A binder to this site on an Actinomycetes MORN repeat-containing protein had to cover aromatic and aliphatic side chains exposed on β-strands while satisfying the polar groups among and beside them. The structures and binding effects described here were all computed, and none was measured.

Target: MRTRARVGIVAAMATVLVGATSTAAYADYYTSGCRNAYNDSGGLDCWVMFWKDGIALGGGEFHAYGEHLFAYDSWADGRGVYVGATWWEGSYKHSNGFKLTSGANTSRTLDLGNIPEGTSVTFTSCQTDDGALLNCRTQTARA

Starting antibody Fv: VH: QVQLVQSGAEVKKPGSSVKVSCKASGYTFTSYAMHWVRQAPGQGLEWIGYIAPSSGRTEYNQKFKDKATITADESTNTAYMELSSLRSEDTAVYYCARLDEFTQYWGQGTLVTVSS VL: DIQMTQSPSTLSASVGDRVTITCSASSSLIFVHWYQQKPGKAPKLLIYTTSRLASGVPARFSGSGSGTEFTLTISSLQPDDFATYYCHQLIIIPFTFGQGTKVEVK

Folding the sequences together gives this model.
């Protein structure tokens, strides 16, 4: 039974996936990170990836350049990936996202529209199981 | 200290088979997939496949699906790759590797030479 | 399959040069890894998740990119850096490598 996070910079966010049932704990751990956006010196791209046995199951990314969400689903186990973004423009909260449940080796992009440069964006990715969101993780990106 | 120690070089005739071993130590063998990667002389790296020892799950590059068979023995912490129906094109160095996102461990490589 | 195409295939450079190697993927990837390989040795992880240095890798190495275009940069080439470099995606099976870029003495 695997109960500890993998070693590494993002592995310090240890996720104890209690192995009481095998179906709810397909991911052993997640990793996540942010990096300066490509071709956008003010932006910050962020990603989350779910893993089992060192193999990617699926995940997603917020791209500051072009303001879009991207998701991959790498595993044919009936589970999918959710990606979503939330940000504020003054007192207005904006939110958009999608579930990718199309099966292994599939991907999708969602254009979020214009987000003011420098805006903090809460990026969230989760695993999905029969419509439910589980193992959700967030990162603070910047448009 | 994580170590991956592979079996020694092999010289084989066309049509035969070879089984390369990769003994792991210094970590919980069943917690990580073991990958196999090949490199033909003067060529680049090609991913062959992996095994997840806890479940026996394997995944293969379709190119090698009829060539390679990957297995593991939990009792000895050893992964194996068998290459069947060897041809001269199968001459390469074969690596086992644990390919984590941020930390990787590679075996020393096993040269398999197929010649008449 | 995701095709990983590196450019250039071979690069002649002198110590002190700034070296840039590109990797183009046939589909968008969340990140790539970069490896250094010297003759007779296993590959060594250099950059993981596009831009983060692996343990013990000197700061003259850096990585960047997103989507389908990724780069490895050596800011000031040193004698130890003459080697072959590979990009690699470890996300979508089959886990493909680039064809490699050999950096050799000018």
């Amino acid at each position: 039974m695997r109960t500890r996070a993998r070693v590494g910079i993002v592995a310090a966010m240890a996720t104890v996936l209690v192995g009481a049932t095998s179906t709810a704990a397909y991911a052993d751990y997640y990793t996540s990170g942010c990096r300066n956006a490509y071709n956008d010196s003010g932006g910050l791209d962020c990603w989350v990836m779910f893993w089992k046995d060192g193999i990617a199951l699926g995940g997603g990314e917020f791209h500051a350049y072009g303001e879009h969400l991207f998701a991959y689903d790498s595993w044919a186990d009936g589970r999918g990936v959710y990606v979503g973004a939330t940000w504020w423009e003054g007192s207005y909260k904006h939110s958009n996202g999608f579930k990718l449940t199309s099966g292994a080796n599939t991907s999708r992009t969602l254009d979020l529209g214009n987000i003011p440069e420098g805006t903090s964006v809460t990026f969230t990715s989760c695993q999905t199981d029969d419509g439910a969101l589980l193992n959700c993780r967030t990162q603070t990106a910047r448009a | 200290q994580v170590q991956l120690v592979q079996s020694g070089a092999e010289v084989k005739k066309p049509g035969s088979s070879v089984k390369v071993s990769c003994k792991a130590s210094g970590y919980t063998f069943t917690s990580y997939a073991m990958h196999w990667v090949r490199q033909a002389p003067g060529q680049g790296l090609e991913w062959i496949g992996y095994i997840a020892p806890s479940s026996g799950r394997t995944e293969y590059n379709q190119k090698f699906k009829d060539k390679a068979t990957i297995t593991a023995d939990e009792s000895t912490n050893t992964a194996y790759m068998e290459l069947s129906s060897l041809r001269s094109e199968d001459t390469a160095v074969y690596y086992c590797a644990r390919l984590d996102e941020f930390t990787q461990y590679w075996g020393q490589g096993t040269l398999v030479t197929v010649s008449s | 399959d995701i095709q990983m195409t590196q450019s250039p295939s071979t690069l002649s450079a002198s110590v002190g040069d700034r070296v840039t190697i590109t990797c183009s993927a046939s589909s968008s990837l969340i990140f790539v890894h970069w490896y250094q390989q010297k003759p007779g040795k296993a590959p060594k992880l250099l950059i993981y998740t596009t831009s983060r240095l692996a343990s013990g890798v000197p700061a003259r190495f850096s990585g960047s990119g997103s989507g389908t275009e990724f780069t490895l940069t050596i800011s000031s080439l040193q004698p130890d850096d003459f080697a072959t470099y590979y990009c690699h995606q470890l996300i979508i099976i089959p886990f493909t490598f680039g064809q490699g870029t050999k950096v050799e003495v000018k």

The prefixes H: and L: mark the binder's heavy and light chains, and unprefixed residues are the target's. Numbering runs sequentially along each chain rather than following an antibody scheme.

## Variant 1

L:Ile30 to Pro was paired with L:Ile92 to Arg. L:Ile30 had nestled among Trp47, Met49, Phe70 and Tyr72, its backbone hydrogen-bonded to Arg35, while L:Ile92 touched Tyr72 and Asn105. With both mutations present, predicted binding appeared greatly diminished. No reliable pose emerged. Proline may have distorted the loop, or arginine may have suited the nonpolar patch poorly.

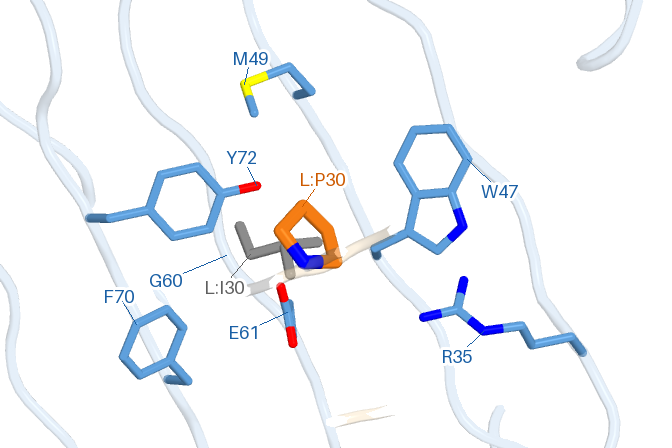
L:Ile30 to Pro (old side chain gray, new orange) near the target's Trp47, Met49 and Tyr72 (blue). Dashes in these pictures mark polar contacts in a single prediction; some don't hold up in repeat predictions, and the text doesn't count them.

## Variant 2

H:Tyr50, resting on Ile55, was changed to Trp, and L:Leu29, grazing Glu61, to Ile. When these entered the running best, modelled binding declined steeply. The Fv could not be placed with confidence; perhaps the indole was too bulky beside Ile55.

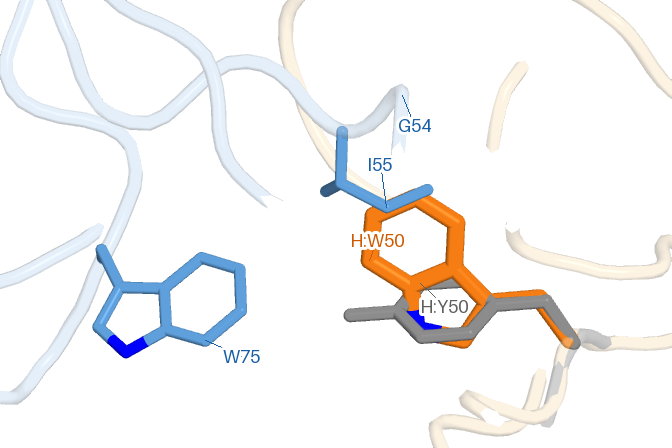
H:Tyr50 to Trp, overlaid on the earlier pose, near Ile55 and Trp75.

## Variant 3

H:His35 to Ile came with L:Arg52 to Met. The histidine had brushed Ile55, and the arginine had no consistent partner. In this variant, the predicted hold on the target was stronger, and it became the running best.

L:Met52 lay against Val7 and Gly8, while H:Ile35 made no lasting contact. H:Leu99 gained Gly54 and Ile55, H:Asp100 formed a salt bridge with Arg4, and H:Glu101 lost hydrogen bonds to Thr31 and Trp51. Either the added nonpolar contact or a resettled CDR-H3 could have helped.

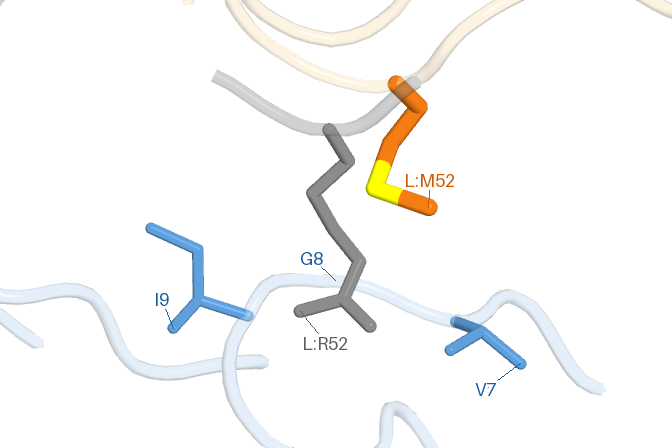
L:Arg52 to Met near Val7, Gly8 and Ile9.

## Variant 4

H:Arg57, lying on Trp75, went to Ser, and H:Glu101 to Leu. The glutamate had formed salt bridges with Arg4 and Arg6, hydrogen-bonded to Tyr29 and touched Trp51. The mutations severely compromised predicted affinity. No dependable pose remained, plausibly because leucine could not replace the carboxylate's polar bonds.

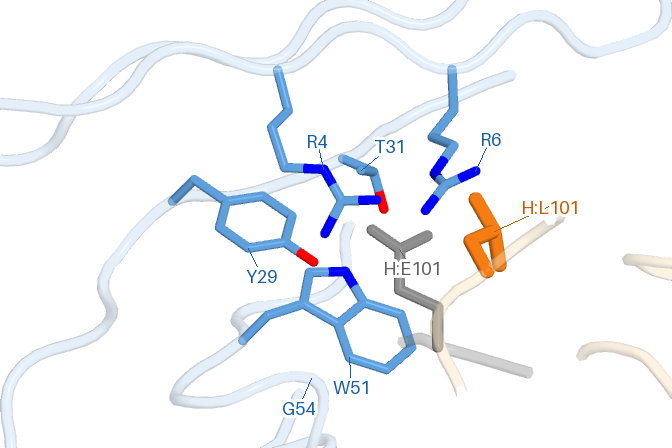
H:Glu101 to Leu, overlaid on the earlier pose, near Arg4, Arg6 and Tyr29.

## Variant 5

H:Tyr50 to Glu and L:Ile92 to Asn replaced side chains that covered Ile55 and Tyr72, respectively. Computed affinity decreased sharply. The pose was uncertain, but smaller polar groups would be expected to cover those hydrophobic residues poorly.

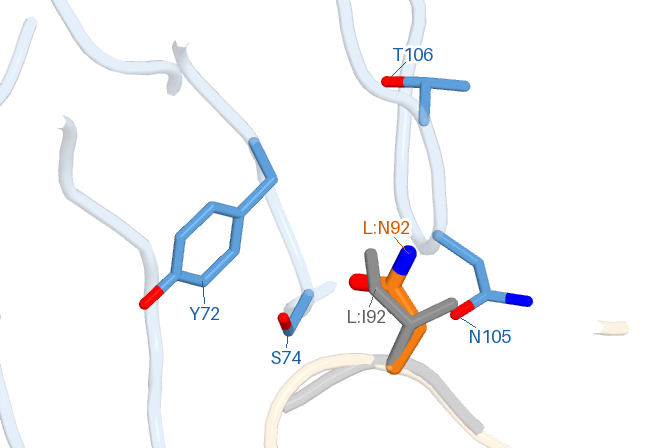
L:Ile92 to Asn, overlaid on the earlier pose, near Tyr72 and Asn105.

## Variant 6

H:Leu99 to Asp and H:Glu101 to Thr altered CDR-H3 where it met Gly54, Ile55, Tyr29 and the two arginines. In their presence, modelled binding appeared much weaker. No clear pose was found. A charge beside Ile55 and the loss of glutamate's salt bridges were both possible costs.

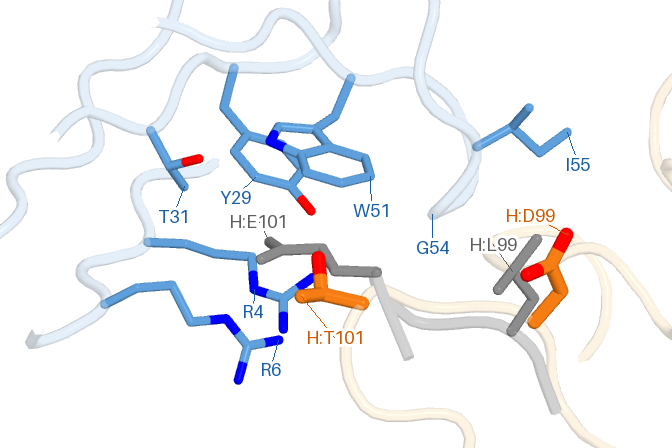
H:Leu99 to Asp and H:Glu101 to Thr, overlaid on the earlier pose, near Tyr29, Trp51 and Ile55.

## Variant 7

H:Arg57 to Phe changed the partner of Trp75, and H:Glu101 to Val that of Tyr29 and Trp51. When they were introduced, predicted binding fell far below the running best. The pose was again unreliable. As in variant 4, the two positions changed together, so either could have been responsible.

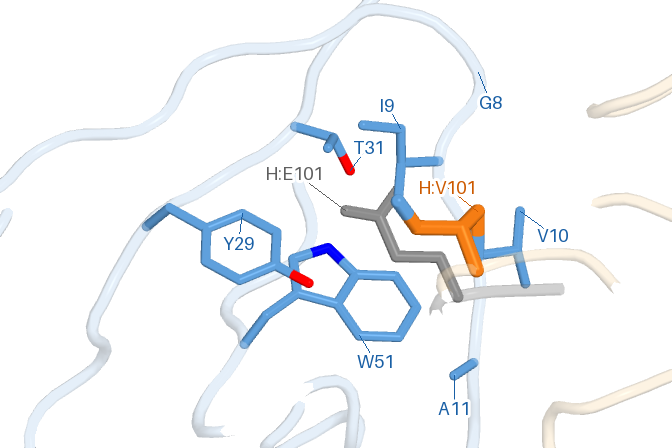
H:Glu101 to Val with Tyr29, Thr31 and Trp51.

## Variant 8

H:Glu101 to Asp shortened the acid facing Arg4 and Arg6, and L:Ile91 to Gly removed a side chain from Met49 and Tyr72. The computed hold was far weaker, without a convincing pose. Keeping the charge was not enough: aspartate may have lacked reach, or glycine may have left a cavity.

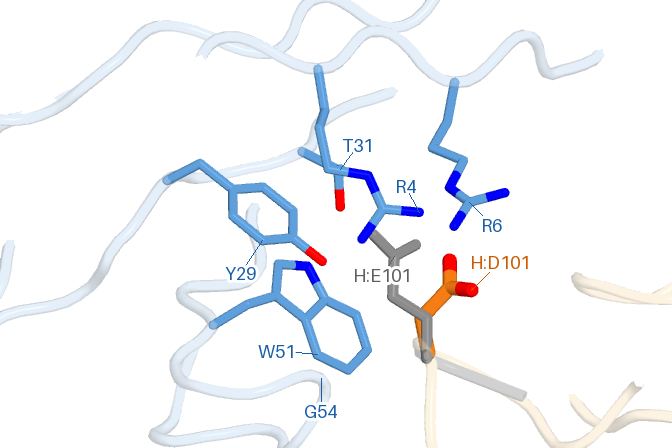
H:Glu101 to Asp, overlaid on the earlier pose, near Arg4, Arg6 and Tyr29.

## Variant 9

H:Tyr32, skimming Arg2, Arg4 and Asp53, became Gly, while H:Tyr50, on Ile55, became Glu. The pair badly compromised predicted affinity. The Fv adopted a different pose, with H:Glu50 just reaching Tyr29 and H:Gly32 disengaged. Both variants carrying H:Glu50 had fared poorly, suggesting that Ile55 needed the tyrosine ring.

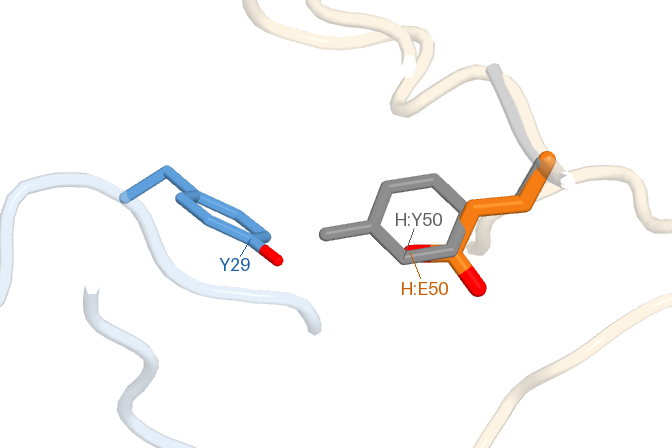
H:Tyr50 to Glu near Tyr29, with the old binder laid onto the new pose.

## Variant 10

H:Tyr32 to Arg replaced the same lightly engaged tyrosine, and L:Ser28 to Pro changed a neighbour of Phe70. Predicted affinity increased, and both mutations joined the running best.

H:Arg32 packed against Asp53, and L:Pro28 kept Phe70 while adding a backbone hydrogen bond to Tyr72. H:Ser31 gained Tyr26, though H:Asp100 and H:Glu101 lost their salt bridges to Arg4. Arginine may have complemented the acidic loop, and proline may have stiffened CDR-L1 usefully.

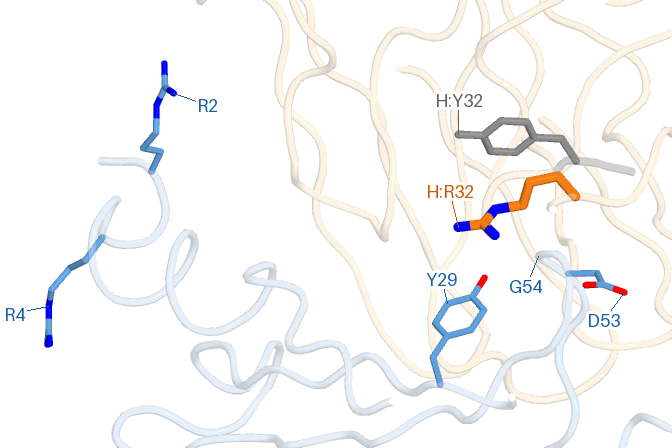
H:Tyr32 to Arg near Arg2, Arg4 and Asp53.

## Variant 11

H:Ala33 to Asn accompanied H:Leu99 to Ser. Both old residues had touched Ile55, and the alanine shared a backbone hydrogen bond with Asp53. With these mutations, computed binding appeared greatly reduced. No trustworthy pose showed why, though crowding by asparagine or lost leucine packing seemed possible.

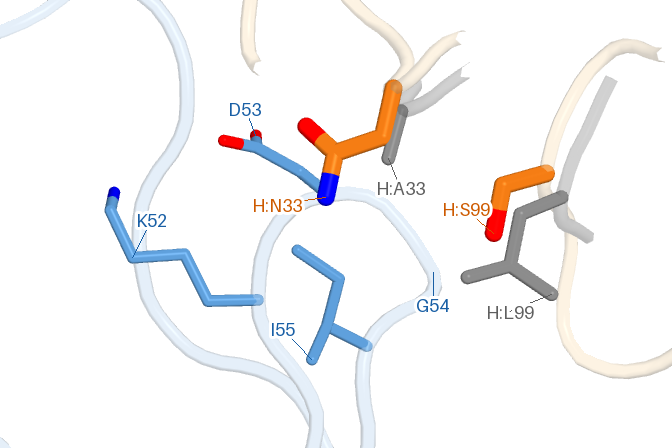
H:Ala33 to Asn and H:Leu99 to Ser, overlaid on the earlier pose, near Asp53 and Ile55.

## Variant 12

H:Ser31, against Tyr26, was changed to Asn, and H:Tyr50, against Ile55, to Lys. Once these were introduced, predicted binding dropped steeply and the pose became uncertain. Every replacement of H:Tyr50 had accompanied a large loss, implicating its ring, although it was never changed alone.

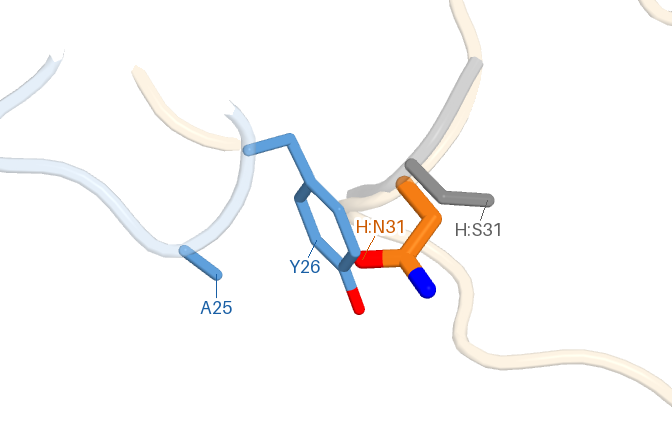
H:Ser31 to Asn, overlaid on the earlier pose, near Ala25 and Tyr26.

## Variant 13

H:Ser54 to Phe came with L:Ile93 to Arg. The serine had hydrogen-bonded to Asp53, and the isoleucine's backbone to Asn105. The modelled hold was essentially unchanged, and neither mutation was kept. H:Phe54 and H:Thr30 engaged Tyr26, perhaps offsetting the lost bond, while L:Arg93 retained Asn105 and bonded to the backbone of Ser74.

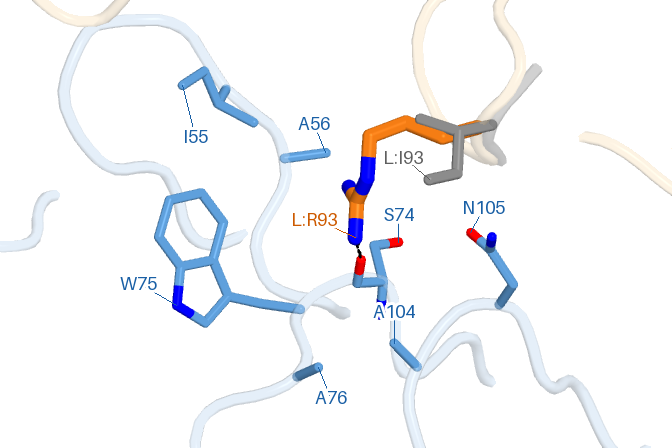
L:Ile93 to Arg near Ser74, Trp75 and Asn105.

## Variant 14

H:Leu99, on Gly54 and Ile55, went to Ser, and L:Ile91, on Met49 and Tyr72, to Leu. The mutations spared predicted affinity but were not carried forward. L:Leu91 preserved the isoleucine's contacts, and H:Ser99 hydrogen-bonded to the backbone of Gly54. Tolerance of serine here pointed to H:Asn33 as the likelier problem in variant 11.

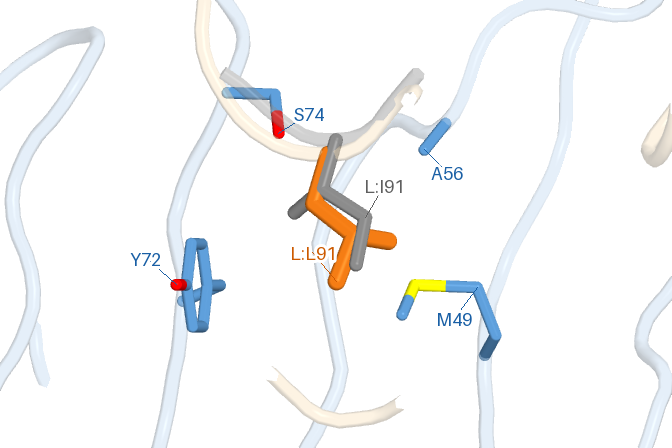
L:Ile91 to Leu near Met49, Tyr72 and Ser74.

## Variant 15

H:Arg57 to Lys altered the contact with Trp75, and L:Met52 to Glu changed a residue that by now had no regular target partner. Computed affinity was maintained, and the running best stood. Lysine still lay on Trp75, presumably much as arginine had, and L:Glu52 stayed unengaged.

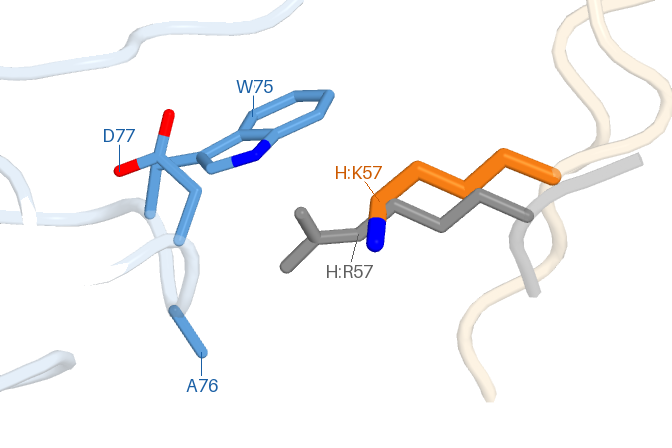
H:Arg57 to Lys near Trp75, Ala76 and Asp77.

## Variant 16

H:Arg32, against Asp53, reverted to Tyr, and the unengaged L:Met52 again became Glu. In their presence, predicted binding appeared sharply diminished, with no secure pose. Since L:Glu52 had just been tolerated, losing the arginine was the likelier cause. Earlier designs had managed with tyrosine, however, and the contacts did not explain so large a drop.

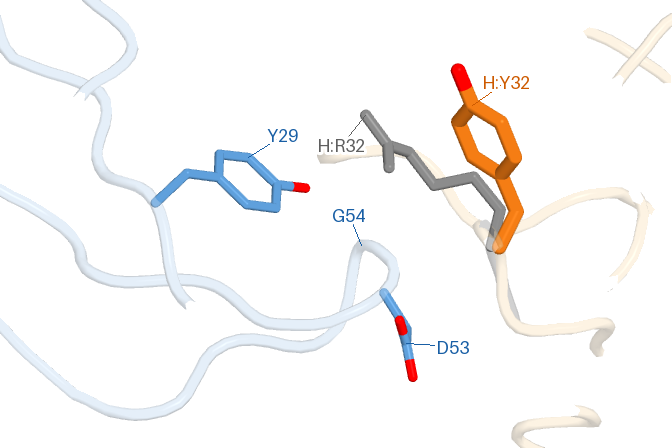
H:Arg32 to Tyr, overlaid on the earlier pose, near Tyr29 and Asp53.

## Variant 17

H:Ala33 to Val enlarged the residue beside Asp53 and Ile55, and L:Leu90 to Glu changed one that scarcely reached Ala56. When they entered the running best, modelled binding declined, and they were dropped. L:Glu90 remained peripheral. H:Val33 kept Ile55 but lost the backbone bond to Asp53, which H:Arg32 and H:Ser54 also released. The branched side chain may have pushed that loop away.

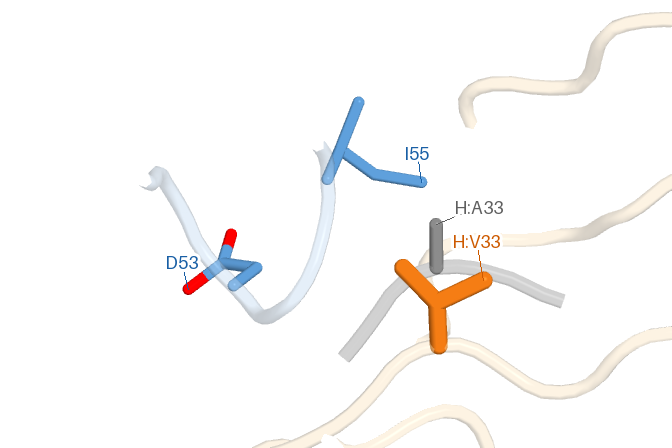
H:Ala33 to Val near Asp53 and Ile55.

## What the target favored

The overall best was variant 10, carrying H:Tyr32 to Arg, H:His35 to Ile, L:Ser28 to Pro and L:Arg52 to Met. Its predicted binding was far better than the starting design's, with moderate confidence in the modelled interface.

Final design: VH: QVQLVQSGAEVKKPGSSVKVSCKASGYTFTSRAMIWVRQAPGQGLEWIGYIAPSSGRTEYNQKFKDKATITADESTNTAYMELSSLRSEDTAVYYCARLDEFTQYWGQGTLVTVSS VL: DIQMTQSPSTLSASVGDRVTITCSASSPLIFVHWYQQKPGKAPKLLIYTTSMLASGVPARFSGSGSGTEFTLTISSLQPDDFATYYCHQLIIIPFTFGQGTKVEVK

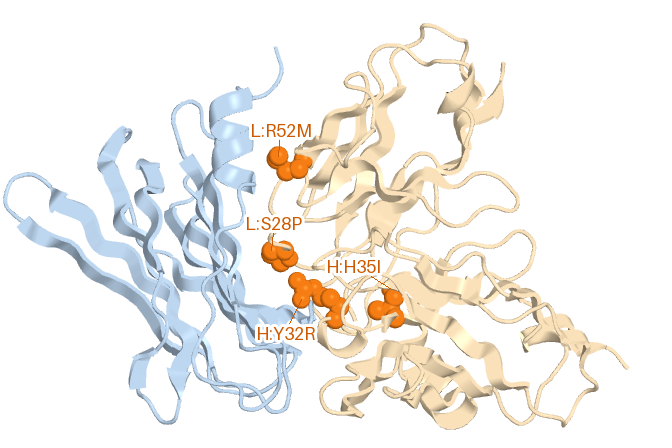
The final complex, with the target pale blue, the binder pale orange and the mutated side chains as orange spheres.

On the light chain, the predictions favored nonpolar side chains at L:30, L:31, L:91 and L:92 over the patch formed by Trp47, Met49, Trp51 and Tyr72, with proline at L:28 beside Phe70. On the heavy chain, they favored surrounding Asp53 and Ile55 with arginine at H:32, a small alanine at H:33 and tyrosine at H:50. They also favored glutamate at H:101 against Tyr29 and Trp51, and a long basic side chain at H:57 on Trp75.

There appeared to be latitude at H:54, L:52 and L:93, and room for serine at H:99 or leucine at L:91. Because the mutations came in pairs, these assignments remained inferences, but the predictions argued against enlarging H:Ala33, replacing H:Tyr50 or H:Glu101, and stripping hydrophobic bulk from the light chain's central contacts.